User: The target is a bacterial response regulator.

Target sequence: MKKVLIIEDEKDIAEIIKMSLELEGFKIETALNGFEGLEKIESFGPDIIVLDIIMEGMDGMTMKKRMKKDIPVIVASACDKATRTKIESEIKVNSWLEKPFEIDELVNEVKLLTGGK

Starting nanobody, numbered sequentially along the chain: QVQLVESGGGVVQPGRSLRLSCAASGSIFSIRFVGWYRQAPGKQRELVASIDTLSGSINYADSVKGRFTISRDNSKNTMYLQMNSLKPEDTAVYYCYALQFPSPLPAIGNAKLYWGQGTQVTVSS

A model of the two together, with the target as the first chain:
Amino acid sequence: MKKVLIIEDEKDIAEIIKMSLELEGFKIETALNGFEGLEKIESFGPDIIVLDIIMEGMDGMTMKKRMKKDIPVIVASACDKATRTKIESEIKVNSWLEKPFEIDELVNEVKLLTGGK
Amino acid sequence: QVQLVESGGGVVQPGRSLRLSCAASGSIFSIRFVGWYRQAPGKQRELVASIDTLSGSINYADSVKGRFTISRDNSKNTMYLQMNSLKPEDTAVYYCYALQFPSPLPAIGNAKLYWGQGTQVTVSS
């Protein structure tokens, strides 16, 4: 059973994503910010991360520096290309989902990057 | 707006069966996922069974596979959970839910999650 960590500061959005992925057979944890995300990377041991960029209040650079290189990352963002380039200079981003996106787009990317489980 | 009404809960002895019903009304087209979660005292709500209405796929929690069956009667807009071989650990409040992605813009930010009020199932000698 593949484990997905969702880092999303909007609680209702995080819950919808969690429920949708649970229906596909994934084990899910959520984090409301980068600090909680870092803690759960260690405690939960995810196989993939879905990251909604938190632009302020949370040190996204610190979170990125602590991420293991071999954990796939899907970044869900409305950010411009310059910001994407900066993020990719700090962490490996395996897929970008441009907001607004549909739940099927996310589910399909998670399945693709985790081998369909 | 979608309204969900559960029924069929009760107190039963171990090994017995119950059938839960969830009647849906309102703007029920565009509902993508339907199913059951349960919550035991002091525990987090957990998935029991679900249907993806688009693909027809059904998923069950490991703890209920082979004992519980989810089904639908579309003519009555009603979903059922047949619970056989009930165990004390099945004791919980059972909630039906519906997750709707409204057309034409089914983005996650437009999704609507509906819960029933819950029906208590108690399995006890």
């Amino acid at each position: 059973m593949k484990k997905v960590l969702i880092i999303e500061d909007e609680k209702d959005i995080a819950e919808i994503i969690k429920m949708s992925l649970e229906l596909e057979g994934f084990k899910i944890e959520t984090a409301l910010n980068g600090f909680e995300g870092l803690e759960k990377i260690e405690s939960f041991g995810p196989d993939i991360i879905v990251l909604d960029i938190i632009m302020e209040g949370m040190d996204g650079m610190t979170m990125k520096k602590r991420m293991k290189k071999d954990i796939p990352v899907i970044v869900a963002s409305a950010c411009d290309k310059a910001t994407r380039t900066k993020i990719e200079s700090e962490i490996k981003v395996n897929s970008w989902l441009e907001k607004p996106f549909e739940i099927d787009e996310l589910v399909n990317e998670v399945k693709l990057l985790t081998g369909g489980k | 707006q979608v309204q969900l009404v559960e029924s069929g809960g009760g107190v039963v002895q171990p090994g017995r069966s119950l059938r839960l019903s969830c009647a849906a009304s309102g703007s029920i087209f565009s509902i993508r996922f339907v199913g059951w979660y349960r919550q035991a005292p002091g525990k987090q709500r957990e998935l029991v069974a679900s249907i993806d209405t688009l693909s027809g796929s059904i998923n069950y929690a490991d703890s209920v596979k082979g004992r519980f069956t989810i089904s639908r009667d579309n003519s009555k807009n009603t979903m059922y959970l047949q619970m056989n071989s009930l165990k004390p650990e099945d004791t919980a409040v059972y909630y039906c839910y519906a997750l709707q992605f409204p057309s034409p813009l089914p983005a996650i930010g437009n999704a609507k999650l509906y819960w029933g009020q819950g029906t208590q199932v108690t399995v006890s000698s």

Reply: Every structure and binding outcome discussed here is computed rather than measured.

User: The first variant combines Y97E, F101S and L113D. The binder's Tyr97 and Leu113 rest against target Met19, and its Phe101 against target Ile103. Is this version predicted to be a better binder than the starting design?

Reply: No, it is predicted to be far poorer. It has no reliable placement on the target, so its new contacts are unknown. Swapping three hydrophobic side chains for polar or charged ones probably spoils a nonpolar interface, though no single mutation can be blamed. The starting design remains the parent.

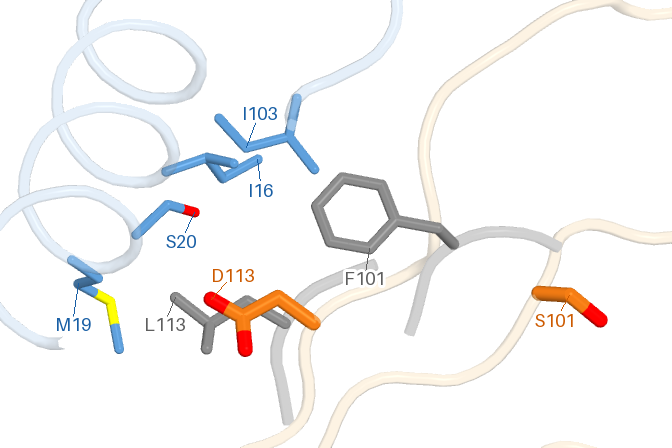
F101S and L113D are overlaid on the parent's pose near target Met19 and Ile103, with old side chains gray, new ones orange and target residues blue. The close-ups each come from a single predicted structure, whose polar contacts are dashed; only those that persist from model to model count as bonds in the text.

User: Should I expect F101L alone, changing the ring that meets target Ile103, to boost binding?

Reply: No, expect a steep decline. No convincing complex emerges. Leucine is still hydrophobic, which suggests that this position needs the size or flat shape of phenylalanine as well.

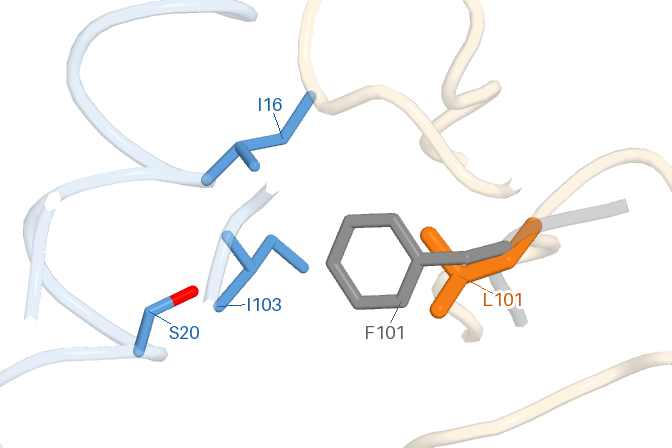
F101L is shown beside target Ile16, Ser20 and Ile103.

User: Binder Ser57, in CDR2, has no consistent contact with the target. How does binding shift, if at all, with S57R?

Reply: Predicted binding shifts sharply upward. Arg57 lies against target Glu24 and forms a salt bridge with it, although the target's positive Lys111 is also close. Elsewhere, binder Ala107 picks up target Pro100. The likely benefit is that an idle position now reaches the target. This variant becomes the parent.

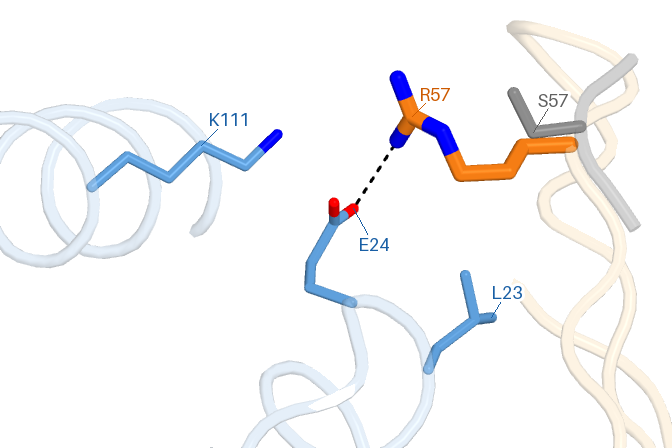
S57R is shown with target Leu23, Glu24 and Lys111.

User: Binder Ala111, in CDR3, touches target Ile16. Tell me whether A111E leaves binding better or worse than the parent's.

Reply: Far worse in the prediction, with no dependable binding arrangement. Glutamate presumably brings too much bulk and an unpaired charge against a hydrophobic helix residue.

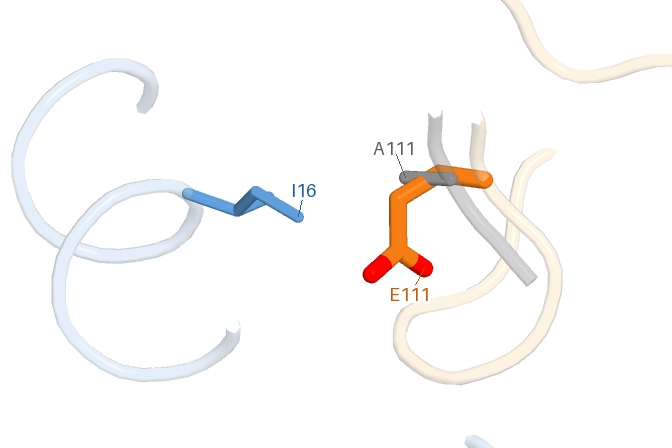
A111E is shown next to target Ile16.

User: Next come S50F, I51V and P106F. In CDR2, Ser50 sits against target Leu23 and Ile51 grazes it, while Pro106 in CDR3 contacts target Glu102. Is this version a better binder than the parent?

Reply: No, it is modelled as a much poorer one. Phe50 still meets Leu23, Val51 makes no lasting contact, and Phe106 forms a backbone hydrogen bond with target Ile103. Binder Ile108 and Leu113 gain target Ile16 and Glu15, respectively, but binder Phe33 loses target Ser20 and binder Asn59 stops leaning on Leu23. A bulky ring may be displacing its neighbours, though the mutations cannot be separated here.

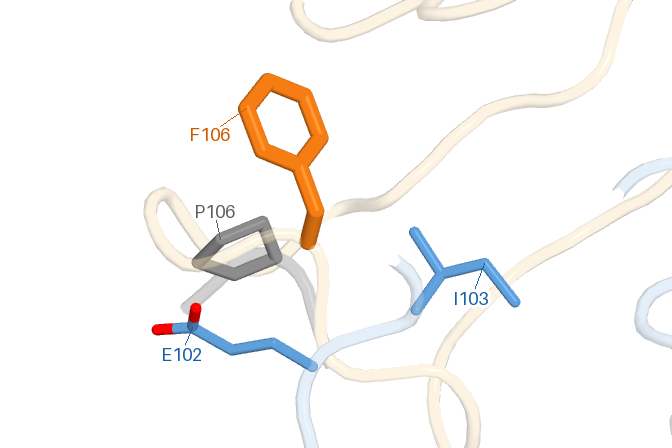
P106F is shown with target Glu102 and Ile103.

User: Binder Asp52 touches target Leu23 near the like-charged Glu24, while binder Tyr97 and Pro106 meet target Met19 and Glu102. Should I expect D52Y, Y97R and P106E together to boost binding?

Reply: No, expect a large decline. The variant finds no credible docking position. Any relief of repulsion at position 52 may be outweighed by placing a charge against Met19 or an acid beside Glu102.

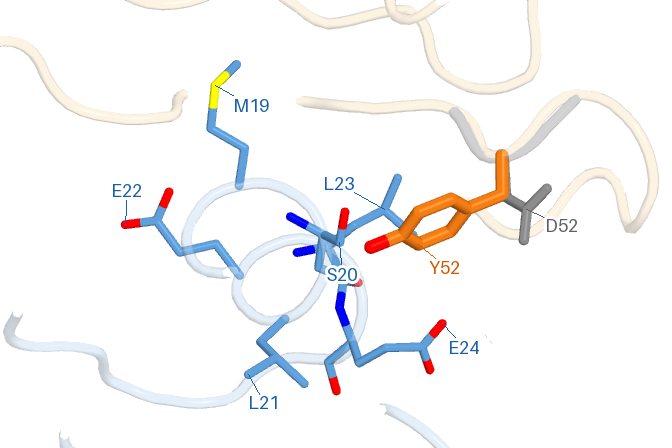
D52Y is superimposed on the parent's pose beside target Met19 through Glu24.

User: Binder Leu113 lies against target Met19. How does binding shift with L113P?

Reply: It is predicted to shift far downward, leaving no trustworthy complex. Proline lacks leucine's reach and restricts the backbone, so it could both uncover Met19 and distort the end of CDR3.

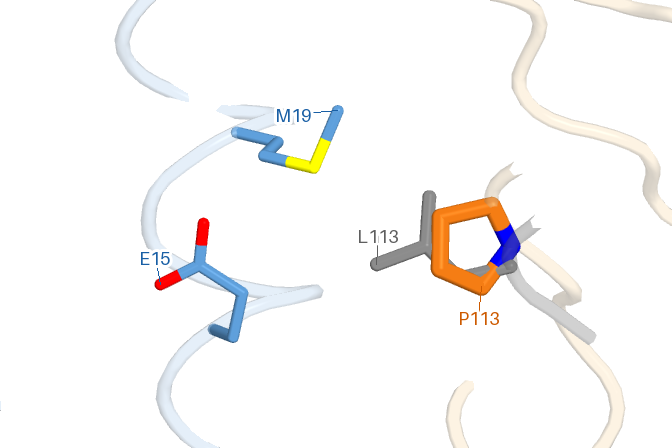
L113P is shown near target Glu15 and Met19.

User: Binder Ile108 nestles among target Ile17, Phe101, Glu102 and Ile103, with a backbone hydrogen bond to that phenylalanine. Does I108V leave binding better or worse?

Reply: Better, by prediction. Val108 keeps the hydrogen bond and the hydrophobic partners, giving up only Glu102. The smaller branched side chain may fit more comfortably, but the contacts alone do not explain the gain. The parent now carries S57R and I108V.

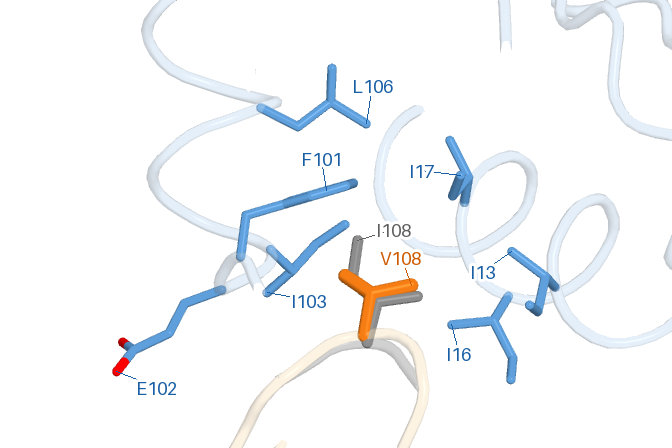
I108V is shown among target Ile17, Phe101, Glu102 and Ile103.

User: Now take R57T, L99I and A107M. Binder Arg57 pairs with target Glu24, binder Leu99 touches target Ile16, and binder Ala107 only brushes the target's Pro100, Phe101 and Glu102. Is this version a better binder?

Reply: Yes, it is the better binder in the prediction. Thr57 trades the salt bridge for contact with target Leu23, Ile99 reaches target Met19 as well as Ile16, and Met107 settles against the loop that alanine skimmed. Binder Phe33 gains target Ile103, binder Leu105 gains target Glu102, and binder Pro106 forms a backbone hydrogen bond with Ile103. Broader packing plausibly makes up for the lost charge pair, although no mutation can take individual credit. All three are carried forward.

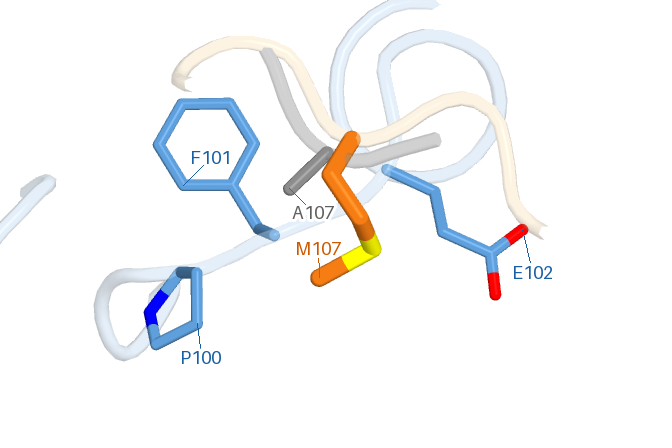
A107M is shown beside target Pro100, Phe101 and Glu102.

User: Binder Ile51 makes only glancing contact with target Leu23. Should I expect I51V by itself to boost binding?

Reply: No, expect essentially no change. Valine grazes Leu23 just as lightly, so the parent keeps isoleucine. This suggests that the earlier decline with S50F, I51V and P106F came from one or both phenylalanines.

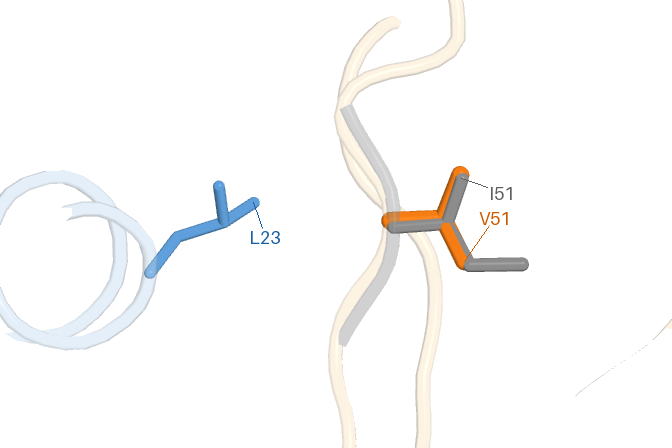
I51V is shown near target Leu23.

User: Binder Phe33, in CDR1, spans target Ser20, Leu23 and Ile103. Which way does binding shift, if at all, with F33I?

Reply: Computed binding shifts downward. Ile33 retains Ser20 and Leu23 but misses Ile103, and binder Ser50 and Thr57 both come away from Leu23. The ring seems to bridge two parts of the target while helping to seat CDR2.

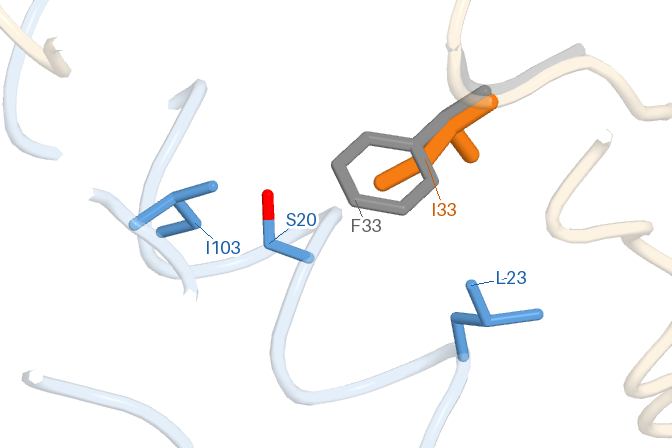
F33I is shown with target Ser20, Leu23 and Ile103.

User: Tell me whether S50L, at the binder serine adjoining target Leu23, leaves binding better or worse.

Reply: Much worse, as modelled. Leu50 still touches Leu23, but binder Phe33 loses target Ile103 and framework Leu47 loses target Glu22. Pairing two leucines sounds favorable, yet there is probably too little room, which would also fit the variant containing S50F.

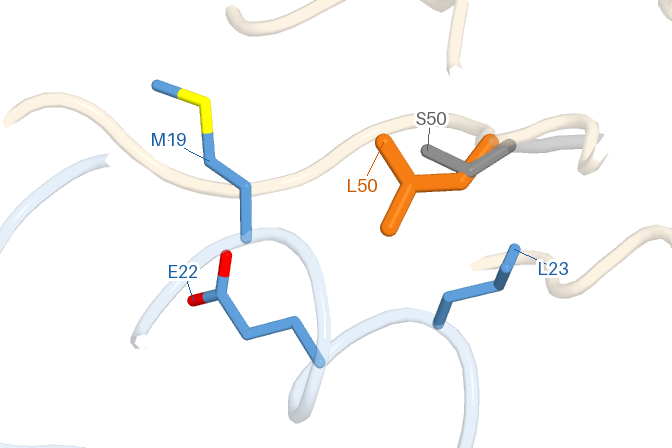
S50L is shown beside target Met19, Glu22 and Leu23.

User: Binder Arg32 forms a salt bridge with target Asp104, while binder Ser50 and Phe101 meet target Leu23 and Ile103. Is the version with R32K, S50D and F101I a better binder?

Reply: No, it is expected to be far poorer, and its position on the target is unresolved. Lysine preserves the positive charge, but aspartate puts an acid against Leu23 and isoleucine removes the ring. The F101L result makes that last change a suspect, without isolating it.

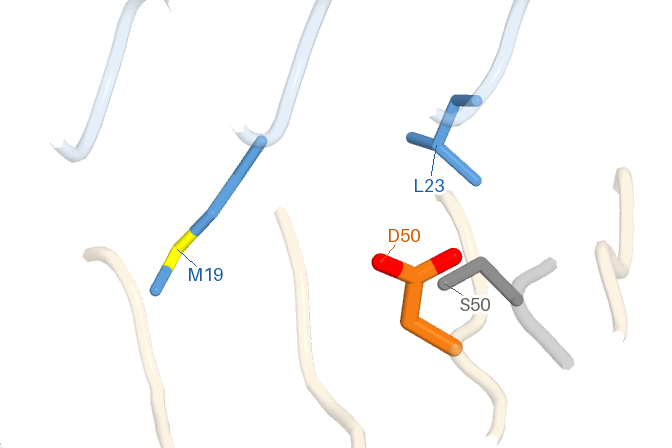
S50D is shown with target Met19 and Leu23.

User: In CDR3, Leu105 touches target Glu102, Met107 covers target Pro100 through Glu102, and Val108 meets target Ile17, Phe101 and Ile103. Should I expect a boost from L105R, M107L and V108I?

Reply: No, expect about the same binding. Arg105 adds a salt bridge to Glu102, while Leu107 and Ile108 preserve the existing contacts, including the backbone hydrogen bond. The bridge may be worth little, or it may offset the return to isoleucine, which fared worse than valine earlier. The parent stays unchanged.

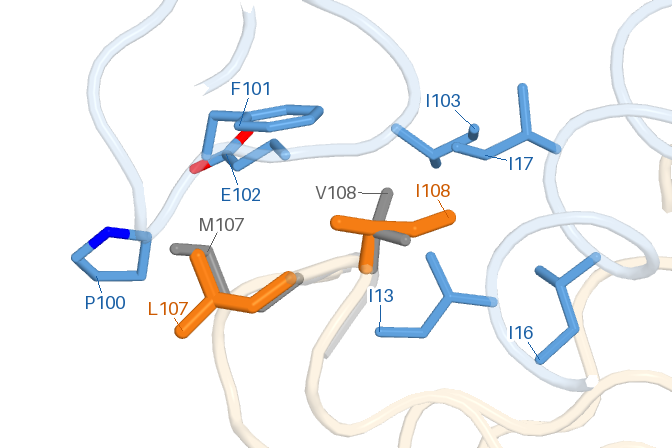
V108I and M107L are shown near target Ile17 and Pro100 through Ile103.

User: Binder Thr57 rests on target Leu23. How does binding shift with T57W?

Reply: It doesn't shift appreciably in the prediction. Trp57 stays against Leu23 and adds a hydrogen bond to its backbone, with no evident benefit. The position appears to accept quite different side chains that reach the target. Threonine is retained.

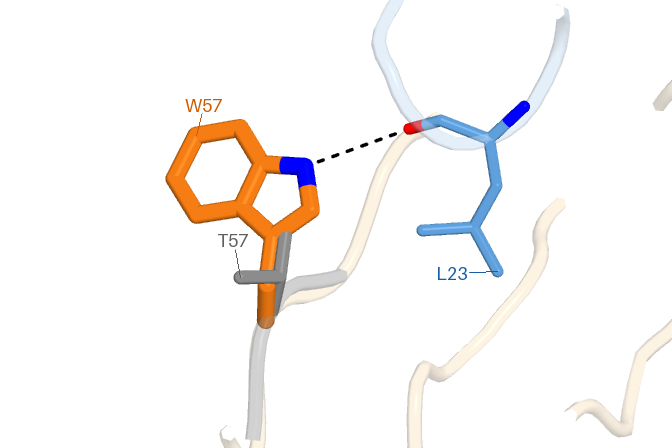
T57W is shown next to target Leu23.

User: Consider F101D, L105Y and L113M. Binder Phe101 and Leu105 contact target Ile103 and Glu102, and binder Leu113 lies across target Glu15, Ile16 and Met19. Does binding end up better or worse?

Reply: Far worse, according to the prediction, with no well-defined complex to inspect. Replacing the ring with an acid beside Ile103 is a plausible cause, though the other mutations may contribute.

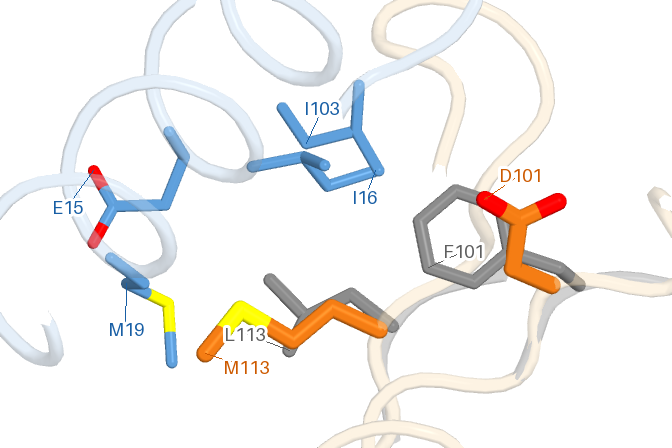
L113M and F101D are overlaid on the parent's pose near target Glu15, Ile16, Met19 and Ile103.

User: Which design comes out best overall?

Reply: The one carrying S57T, L99I, A107M and I108V relative to the start. It is predicted to bind far better than the starting nanobody, and its interface is modelled with confidence.

Final sequence: QVQLVESGGGVVQPGRSLRLSCAASGSIFSIRFVGWYRQAPGKQRELVASIDTLSGTINYADSVKGRFTISRDNSKNTMYLQMNSLKPEDTAVYYCYAIQFPSPLPMVGNAKLYWGQGTQVTVSS

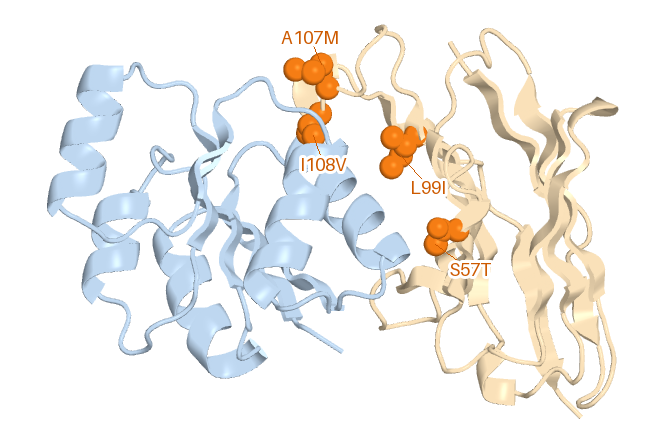
The final complex has the target in pale blue and the binder in pale orange, with side chains that differ from the start as orange spheres.

User: What does this target want from a binder?

Reply: The predictions favor close hydrophobic coverage of the target helix bearing Ile16, Met19 and Leu23. Binder Ile99, Ala111 and Leu113 cover Ile16, while Tyr37, Tyr97, Ile99, Leu113 and Trp115 surround Met19. Beside Leu23, they favor a small residue at binder position 50, with more freedom at 57.

On the target stretch from Pro100 to Ile103, they favor compact valine at binder position 108, with backbone hydrogen bonds from 106 and 108. Methionine or leucine at 107 also fits, though that evidence comes only from combined mutations. Phenylalanines at binder positions 33 and 101 both reach target Ile103 and outperform the aliphatic replacements tried. Binder Arg32 pairs with target Asp104, but its contribution is never isolated.

The predictions argue against charges facing the hydrophobic patch, bulk at binder position 50, proline at 113 and the loss of either phenylalanine. An added salt bridge or hydrogen bond does not reliably improve predicted binding, so preserving the nonpolar fit comes first.